# Design review: a minibinder against bacterial GTP cyclohydrolase-2

The target is bacterial GTP cyclohydrolase-2.

Target sequence: MEKNNLKIRERVEIPIRNAHRIGKIYTFDGFKNNEEHFAVRFEVEEKDKQSPLVRLHSECVTGDVFGSLRCDCGPQLNEAIETLSNLGGYILYLRQEGRGIGFAAKMDAYKQQDLGFDTYEANTSLGYPEDARDFSPAAEMLKALGLKRIRLLTNNPDKVSQLKSYGIEVDSMVPTGVYVCHSNRKYLETKQSQHNHKIKLSKESIE

Starting binder sequence: MMSFEERIEALLRLEEIMQEMQDDHLERFGLRDGNQDDDFVAVFIALVSIKTNLRMMREEVEIEKARQ

Predicted structure:
Amino acid sequence: MEKNNLKIRERVEIPIRNAHRIGKIYTFDGFKNNEEHFAVRFEVEEKDKQSPLVRLHSECVTGDVFGSLRCDCGPQLNEAIETLSNLGGYILYLRQEGRGIGFAAKMDAYKQQDLGFDTYEANTSLGYPEDARDFSPAAEMLKALGLKRIRLLTNNPDKVSQLKSYGIEVDSMVPTGVYVCHSNRKYLETKQSQHNHKIKLSKESIE
Amino acid sequence: MMSFEERIEALLRLEEIMQEMQDDHLERFGLRDGNQDDDFVAVFIALVSIKTNLRMMREEVEIEKARQ
């Protein structure tokens, strides 16, 4: 059994816009490559502490901060904040921009999409993997927070499979919303077809 | 056919109704014990998602109006 060397570094309470409860941000020491993933905790009621709600959110600066309409990241983050600040639980914010390839590479891929490639073709034409994300940092954060058993808010079964492979008990997979607009429909359709995400309703796709 | 202003006003009213449904559903949440709350959580998320989609529709109308 492999030991988790990740340790909580600091805890800071931050009021968050439109959040029902104050958020507590946890930072950590021990990530590889000086990575700075962090967790936001909203107070978990006693009845839910055995299997708290958890959302994994990969960084998308254009969506999360700038309100980009080319992806669904902003609305998904806002949904997580609204849901978890009301019900209690954790957001694990993973600094894995561009599905692990970085922000600049993500912009290169958008440029290829402007030339007519889908997301898959854009990444492969630039020599990037389809999805390079490894969710082991999320499992490490959960262990450092003392959480072995969770309910995961996701439409992506790969997140569930990876957390289980790292020794986290995932009691249930709770589906989340899908956010489609004219600017992001092609992106979401490609995401759905490439990763077999559990996406309901019309032709929406989820990260 | 609705004007931009009429569409924006209608969407705002729908968003308010969805917020009221969220608040009502949340009050009922405190009556449940343990992990059997998954269905309750899923319904809460669905209500949040409907409201968020209405807001996105309104924002698209506002952008379209601003371009006229």

Every structure and ranking described here comes from computation, and none from experimental measurement.

## Helix 2 and the surface around target Y179

The first design puts S49K into helix 2 of the binder and ranks lower than the start. Serine and lysine both rest against target Y179, so the longer side chain finds no new partner, while binder I45 loses its contact with target L153. Lysine may be too large to sit here without disturbing its neighbours. The starting sequence remains the working design.

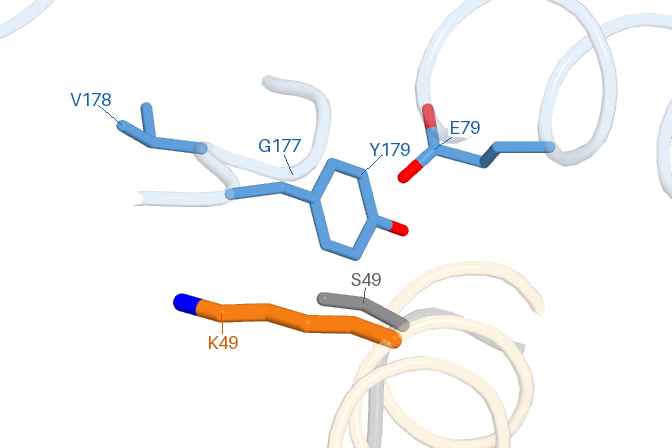
S49K beside target E79, G177, V178 and Y179, with the old side chain in gray, the new one in orange and target residues in blue. In every panel, a dashed line is a polar contact in that particular model; the text counts only contacts that most of the models share.

I63L, near the far end of helix 2, leaves the ranking about where it was. Either side chain only grazes target L69, so a change in hydrophobic shape probably has little to act on. The mutation is not kept.

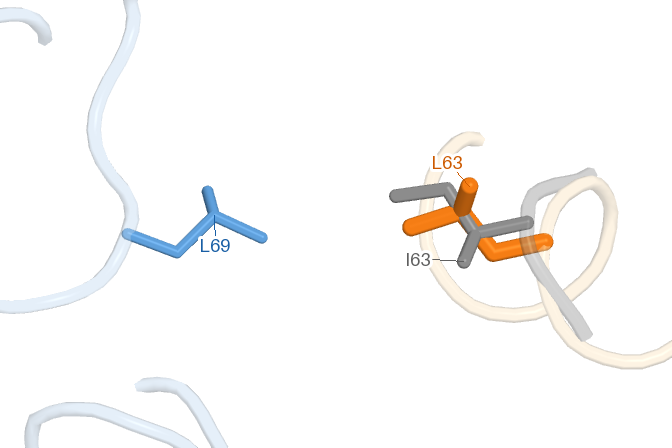
Binder I63L next to target L69.

A design combining F44M, I45M, V48R and T52R ranks far lower. In the working design, binder F44 lies against target T83, N86 and L87, and binder I45 against target T83, L153 and T176. Further along, binder V48 meets target E79 and E82, and binder T52 meets target Y179. The variant cannot be placed reliably on the target, so its contacts are unknown. Rebuilding so much of one helical face plausibly spoils the fit, but no single mutation can be blamed.

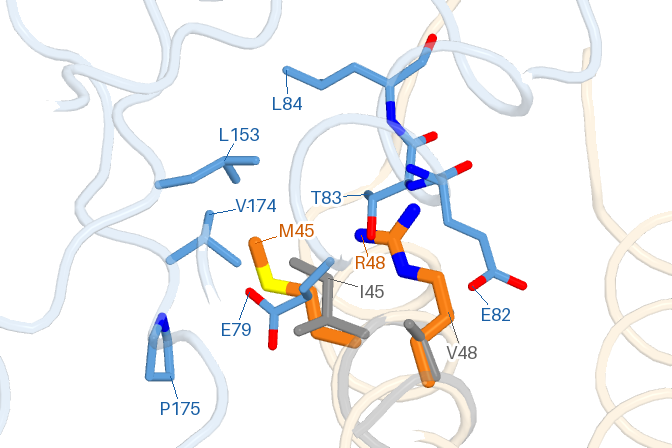
I45M and V48R, with the variant laid onto the earlier design's pose, near target E79, E82, T83, L153 and V174.

T52I alone ranks higher and becomes the working design. Where threonine touched only target Y179, isoleucine also reaches target P75, N78 and E79. Both residues branch at the beta carbon, but isoleucine replaces the hydroxyl with a larger hydrocarbon group, which appears to fill the space between the target's helix and the tyrosine ring. Elsewhere, binder S49 gains a hydrogen bond to target Y179, and binder E60 settles against target H182.

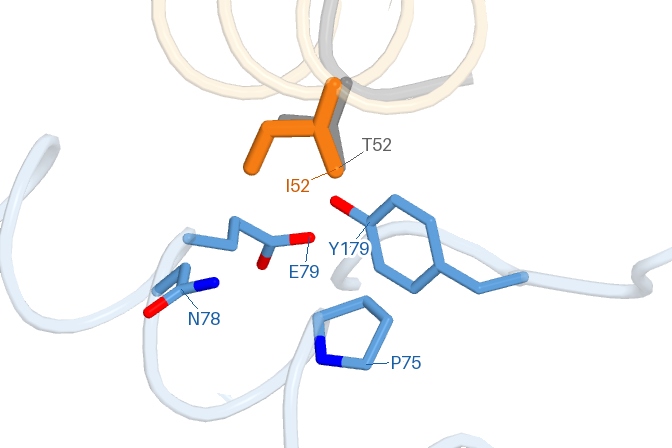
Binder T52I among target P75, N78, E79 and Y179.

## Along the target helix from N78 to L87

With F44M, the design ranks lower. Methionine keeps the phenylalanine's contacts with target N86 and L87 but misses T83. Binder I45 also comes away from target E79 and T83, and target E82 exchanges its hydrogen bond with binder Q22 for a salt bridge with binder R55. A broad, rigid ring seems to seat this part of helix 2 better than a flexible chain, and F44 stays.

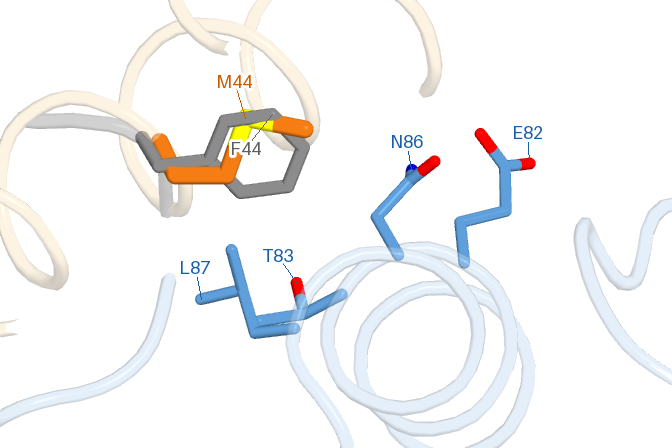
Binder F44M facing target E82, T83, N86 and L87.

R55N ranks about level with the working design. The arginine only brushes target N78, and the shorter asparagine has no lasting partner. Neither length nor positive charge seems to matter much at this edge, and R55 is retained.

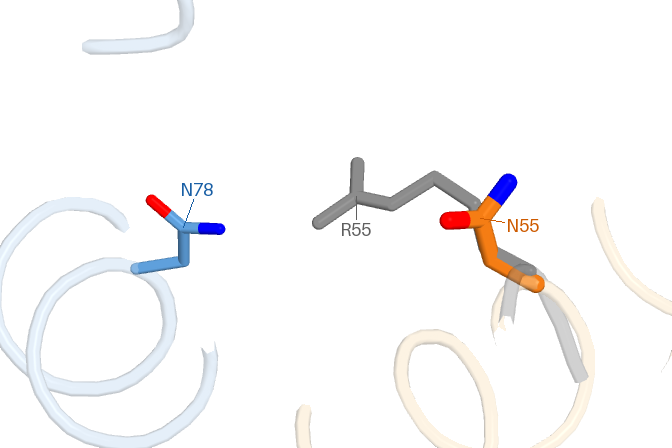
Binder R55N near target N78.

F44Y makes no clear difference to the ranking. Tyrosine covers target T83, N86 and L87 as phenylalanine does, and adds a hydrogen bond to N86. Set beside the methionine result, this suggests that the aromatic ring is what counts. The added bond may only repay the cost of taking polar groups out of water. The working design keeps phenylalanine.

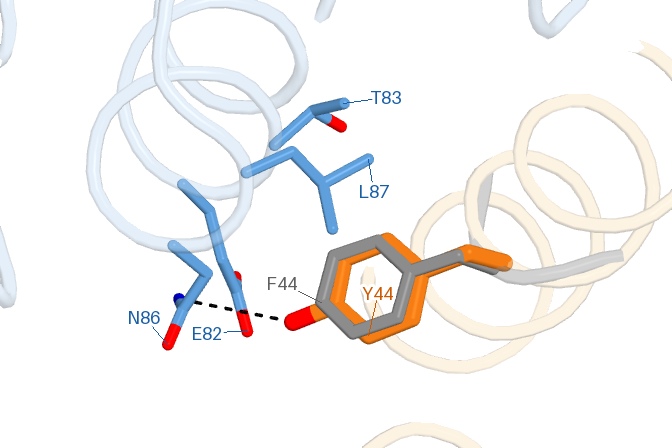
Binder F44Y alongside target E82, T83, N86 and L87.

Together, Q22W, F29Y, Q36M and E60H rank far lower. Binder position 22 trades its hydrogen bond to target E82 for contact with target L87, while position 29 has no stable partner either way. In the binder's loop, Q36 had rested on target L87 and hydrogen bonded to its backbone, while its own backbone bonded to target R151. Methionine does none of this. Binder H60 likewise gives up the glutamate's packing and hydrogen bond at target H182.

The changes spread, as binder L26 leaves target N86, binder S49 loses its bond to target Y179, and binder R55 replaces K51 in the salt bridge to target E82. The broad loss of polar contacts may explain the fall, although each mutation's share is unknown.

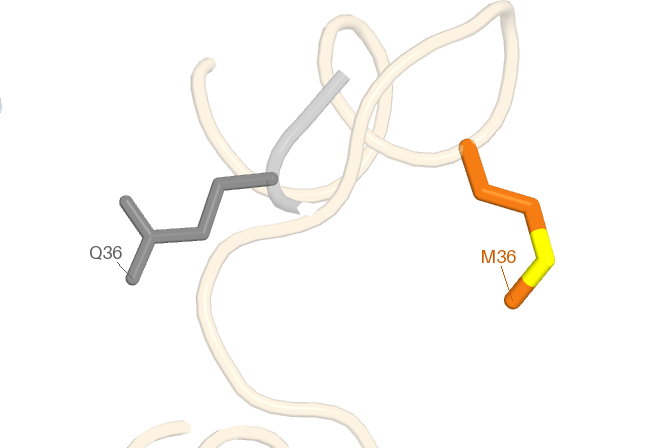
Q36M, with the old binder laid onto the new pose and no target residue close enough to draw.

The single mutation V48K ranks far lower than the working design. Valine sits against target E79 and E82, whereas lysine touches and forms a salt bridge with E82 but leaves E79. Binder R55 also pairs with target E82, but binder Q22 loses its bond there, and binder L26 and Q36 stop packing against target N86 and L87, respectively. Nearby acids do not necessarily call for a positive charge: this position probably needs a compact side chain that lets the helices lie close.

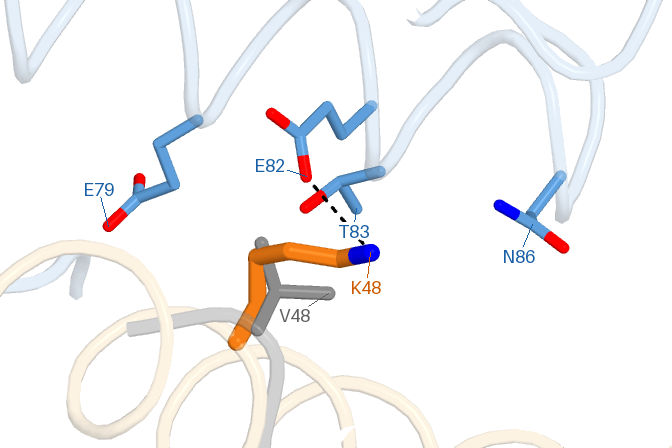
Binder V48K opposite target E79, E82, T83 and N86.

## Helix 2 against target L153 and V174 to Y179

The design carrying A42M, I45L, I52V and E60Q ranks lower. Binder position 42 only skims target V174 before and after. Binder L45 keeps target E79, T83 and L153 but loses T176, and the smaller V52 keeps target P75 and Y179 but loses N78 and E79. Binder Q60 leaves target H182 and hardly reaches L69. New links from the binder's Q36 backbone to target D48 and from binder R55 to target E82 do not compensate. Thinner packing at 45 and 52 is a plausible cause, though neither change is isolated.

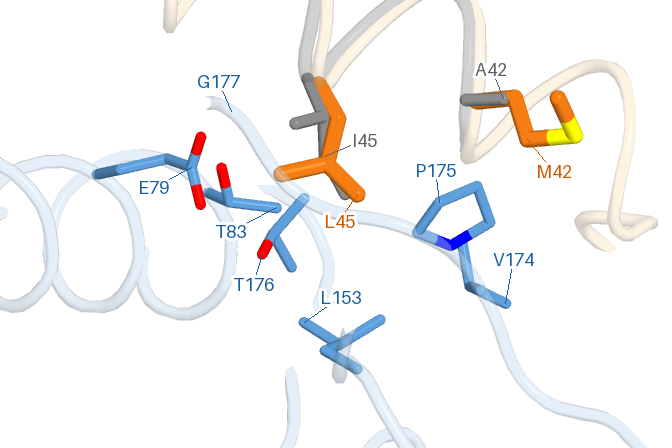
Binder I45L and A42M near target E79, T83, L153, V174 and T176.

S49K, now on the design containing I52, again ranks lower. Lysine still lies against target Y179 but lacks the serine's hydrogen bond to it. Since lysine also fell short before that bond existed, poor accommodation of a long, charged side chain is the more consistent explanation.

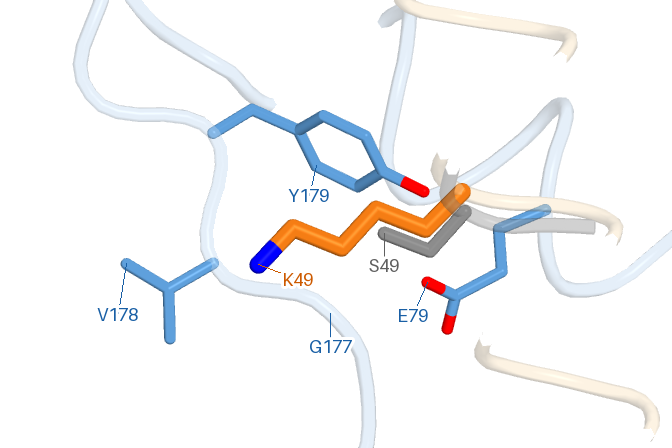
Binder S49K with target E79, G177, V178 and Y179.

Combining F40M, A42L, I45L and E60H gives a lower rank. Binder M40 loses the phenylalanine's contact with target L87, while L42 reaches target P175. Binder L45 holds target E79 and T83 but lets go of L153 and T176, and binder H60 no longer engages target H182. Elsewhere, binder L31 takes over from Q36 against target L87, and binder R32 touches and hydrogen bonds to target H20. Leucine at 45 covers less of the target than isoleucine in both designs that carry it, hinting that branching matters, but the accompanying mutations prevent a firm conclusion.

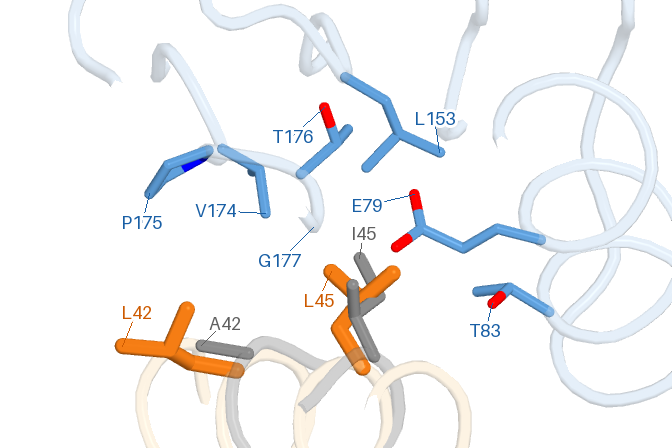
Binder I45L and A42L beside target E79, T83, L153, P175 and T176.

## Helix 1, the connecting loop and the face of helix 2

Q22M, in helix 1, ranks about the same and is not adopted. Methionine cannot make the glutamine's hydrogen bond to target E82 and scarcely touches that residue. Binder R55 pairs with target E82, and binder S49 loses its bond to target Y179. Either these hydrogen bonds contribute little, or the salt bridge offsets their loss.

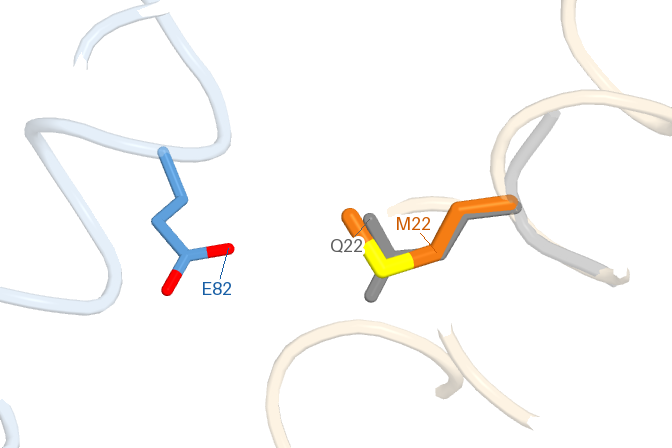
Binder Q22M next to target E82.

A design with M18I, G30N, N53Q and I63W ranks higher, and all four mutations join T52I in the working design. Binder positions 18, 30 and 63 have no persistent target contact before or after, and position 53 rests on target Y179 as either amide. The visible gain is a salt bridge from the unchanged binder E60 to target K186. Glutamine generally suits a helix better than asparagine, so an indirect effect on helix 2 is possible. The contacts do not reveal which mutation is responsible.

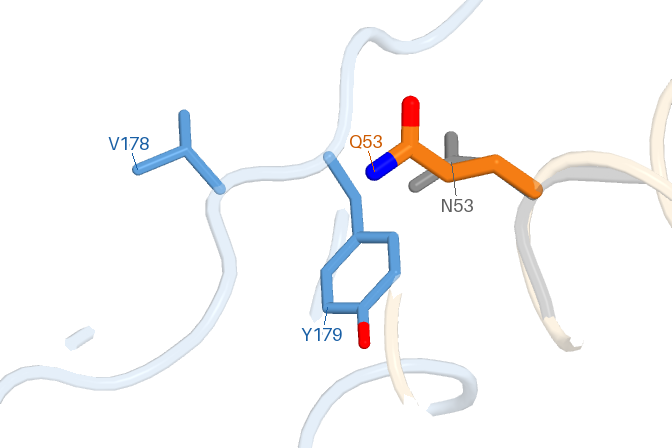
Binder N53Q beside target V178 and Y179.

The loop mutation N35R leaves the rank essentially unchanged. Both side chains make only glancing contact with target K47 and D48, and arginine forms no salt bridge with the aspartate. The position is probably too peripheral to matter, and N35 stays.

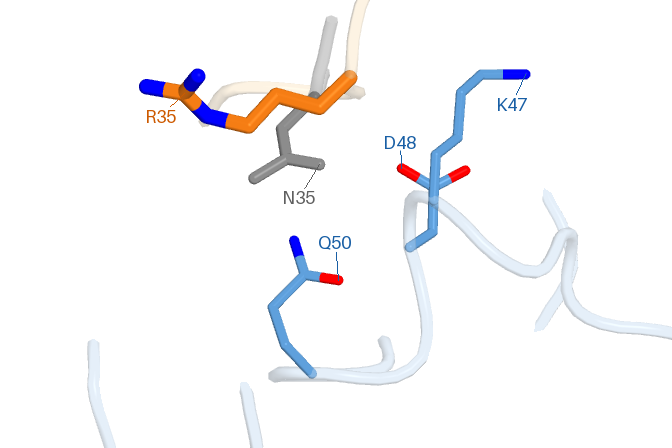
Binder N35R near target K47, D48 and Q50.

Q22L, F29Y, I45T and V61A rank lower as a group. Binder L22 loses the hydrogen bond to target E82, and position 61 stays clear of the target. Binder F29, which by now touches target K47, gains as tyrosine hydrogen bonds to target K47 and D48 and contact with L87. Binder T45, however, keeps only target E79, giving up T83, L153 and T176.

Binder D37, K51 and Q53 add interactions with target K47, E82 and V178, respectively, while the binder's Q36 backbone loses its bond to target R151. One reasonable reading is that gains around the rim cannot repay a smaller, more polar residue at 45, though I45T is not tested alone.

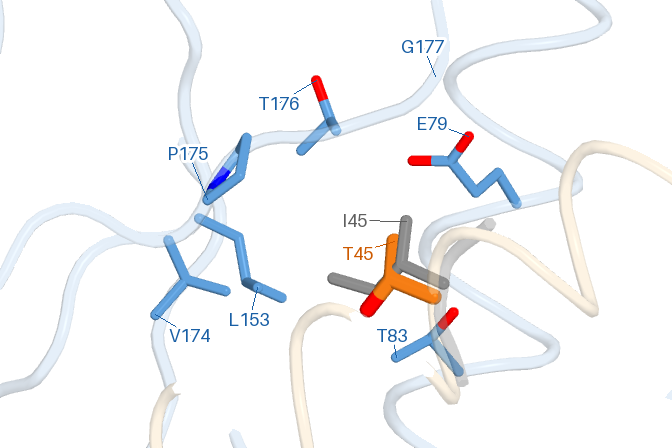
Binder I45T among target E79, T83, L153, V174 and T176.

On the current working design, S49K ranks lower once more. Lysine lies against target G177 and Y179 in place of the serine's hydrogen bond to Y179. Binder I45 loses target E79 and T176, and binder Q53 loses target Y179. This again suggests that lysine fits poorly here, at some expense to the neighbouring helical turns.

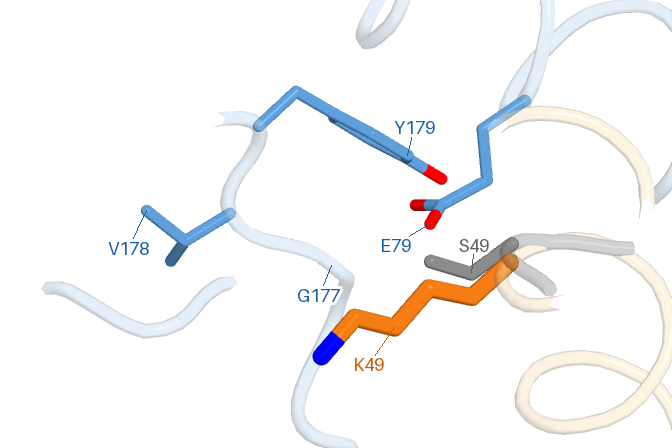
Binder S49K alongside target E79, G177, V178 and Y179.

H25Y ranks on a par with the working design and is not carried forward. Neither ring engages the target consistently from this helix 1 position. Binder R32 gains contact with target H20 and hydrogen bonds to target H20 and N86, with no evident benefit.

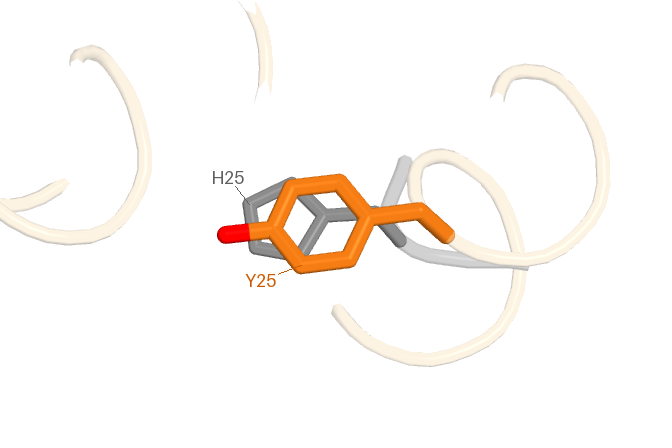
Binder H25Y, with no target residue close enough to draw.

## The interface as a whole

The best design carries M18I, G30N, T52I, N53Q and I63W. It ranks far higher than the start, and its interface is predicted with confidence.

Final binder sequence: MMSFEERIEALLRLEEIIQEMQDDHLERFNLRDGNQDDDFVAVFIALVSIKIQLRMMREEVEWEKARQ

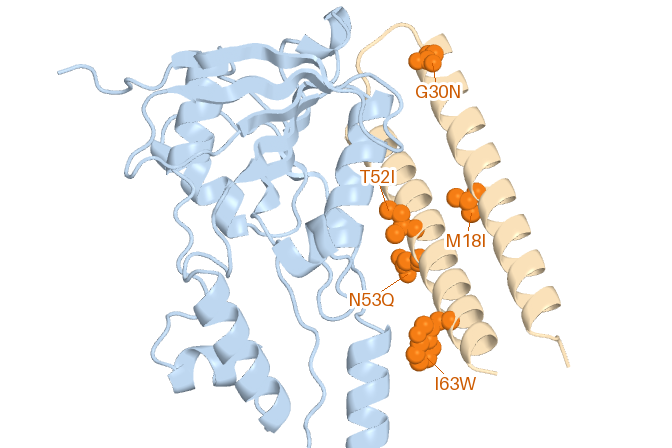
The whole final complex, with the target in pale blue, the binder in pale orange and side chains that differ from the start as orange spheres.

The predictions favor a closely fitted hydrophobic face on binder helix 2, built from V41, F44, I45, V48 and I52. Position 44 does best with an aromatic ring, either phenylalanine or tyrosine, over target T83, N86 and L87. Position 48 suits compact valine, and position 52 suits an isoleucine spanning target P75, N78, E79 and Y179. Isoleucine also appears preferable at 45, although that evidence comes only from combined mutations. Binder V41, against target L53, L87 and V174, is untested.

Polar residues border this face in the model. Binder D38 pairs with target R151, binder K51 with target E82, and binder E60 and E64 with target K186, though none is mutated on its own. A small serine suits binder position 49 beside target Y179. M18I, G30N, N53Q and I63W are supported only as a set, while the single substitutions tried at binder positions 22, 25, 35, 55 and 63 are neutral.

The predictions disfavor lysine at binder positions 48 and 49, methionine at 44, and combinations that thin the packing at 45 or 52 or strip the contacts of Q36 and E60. An extra hydrogen bond or salt bridge is not expected to strengthen binding when it comes at the cost of the central fit.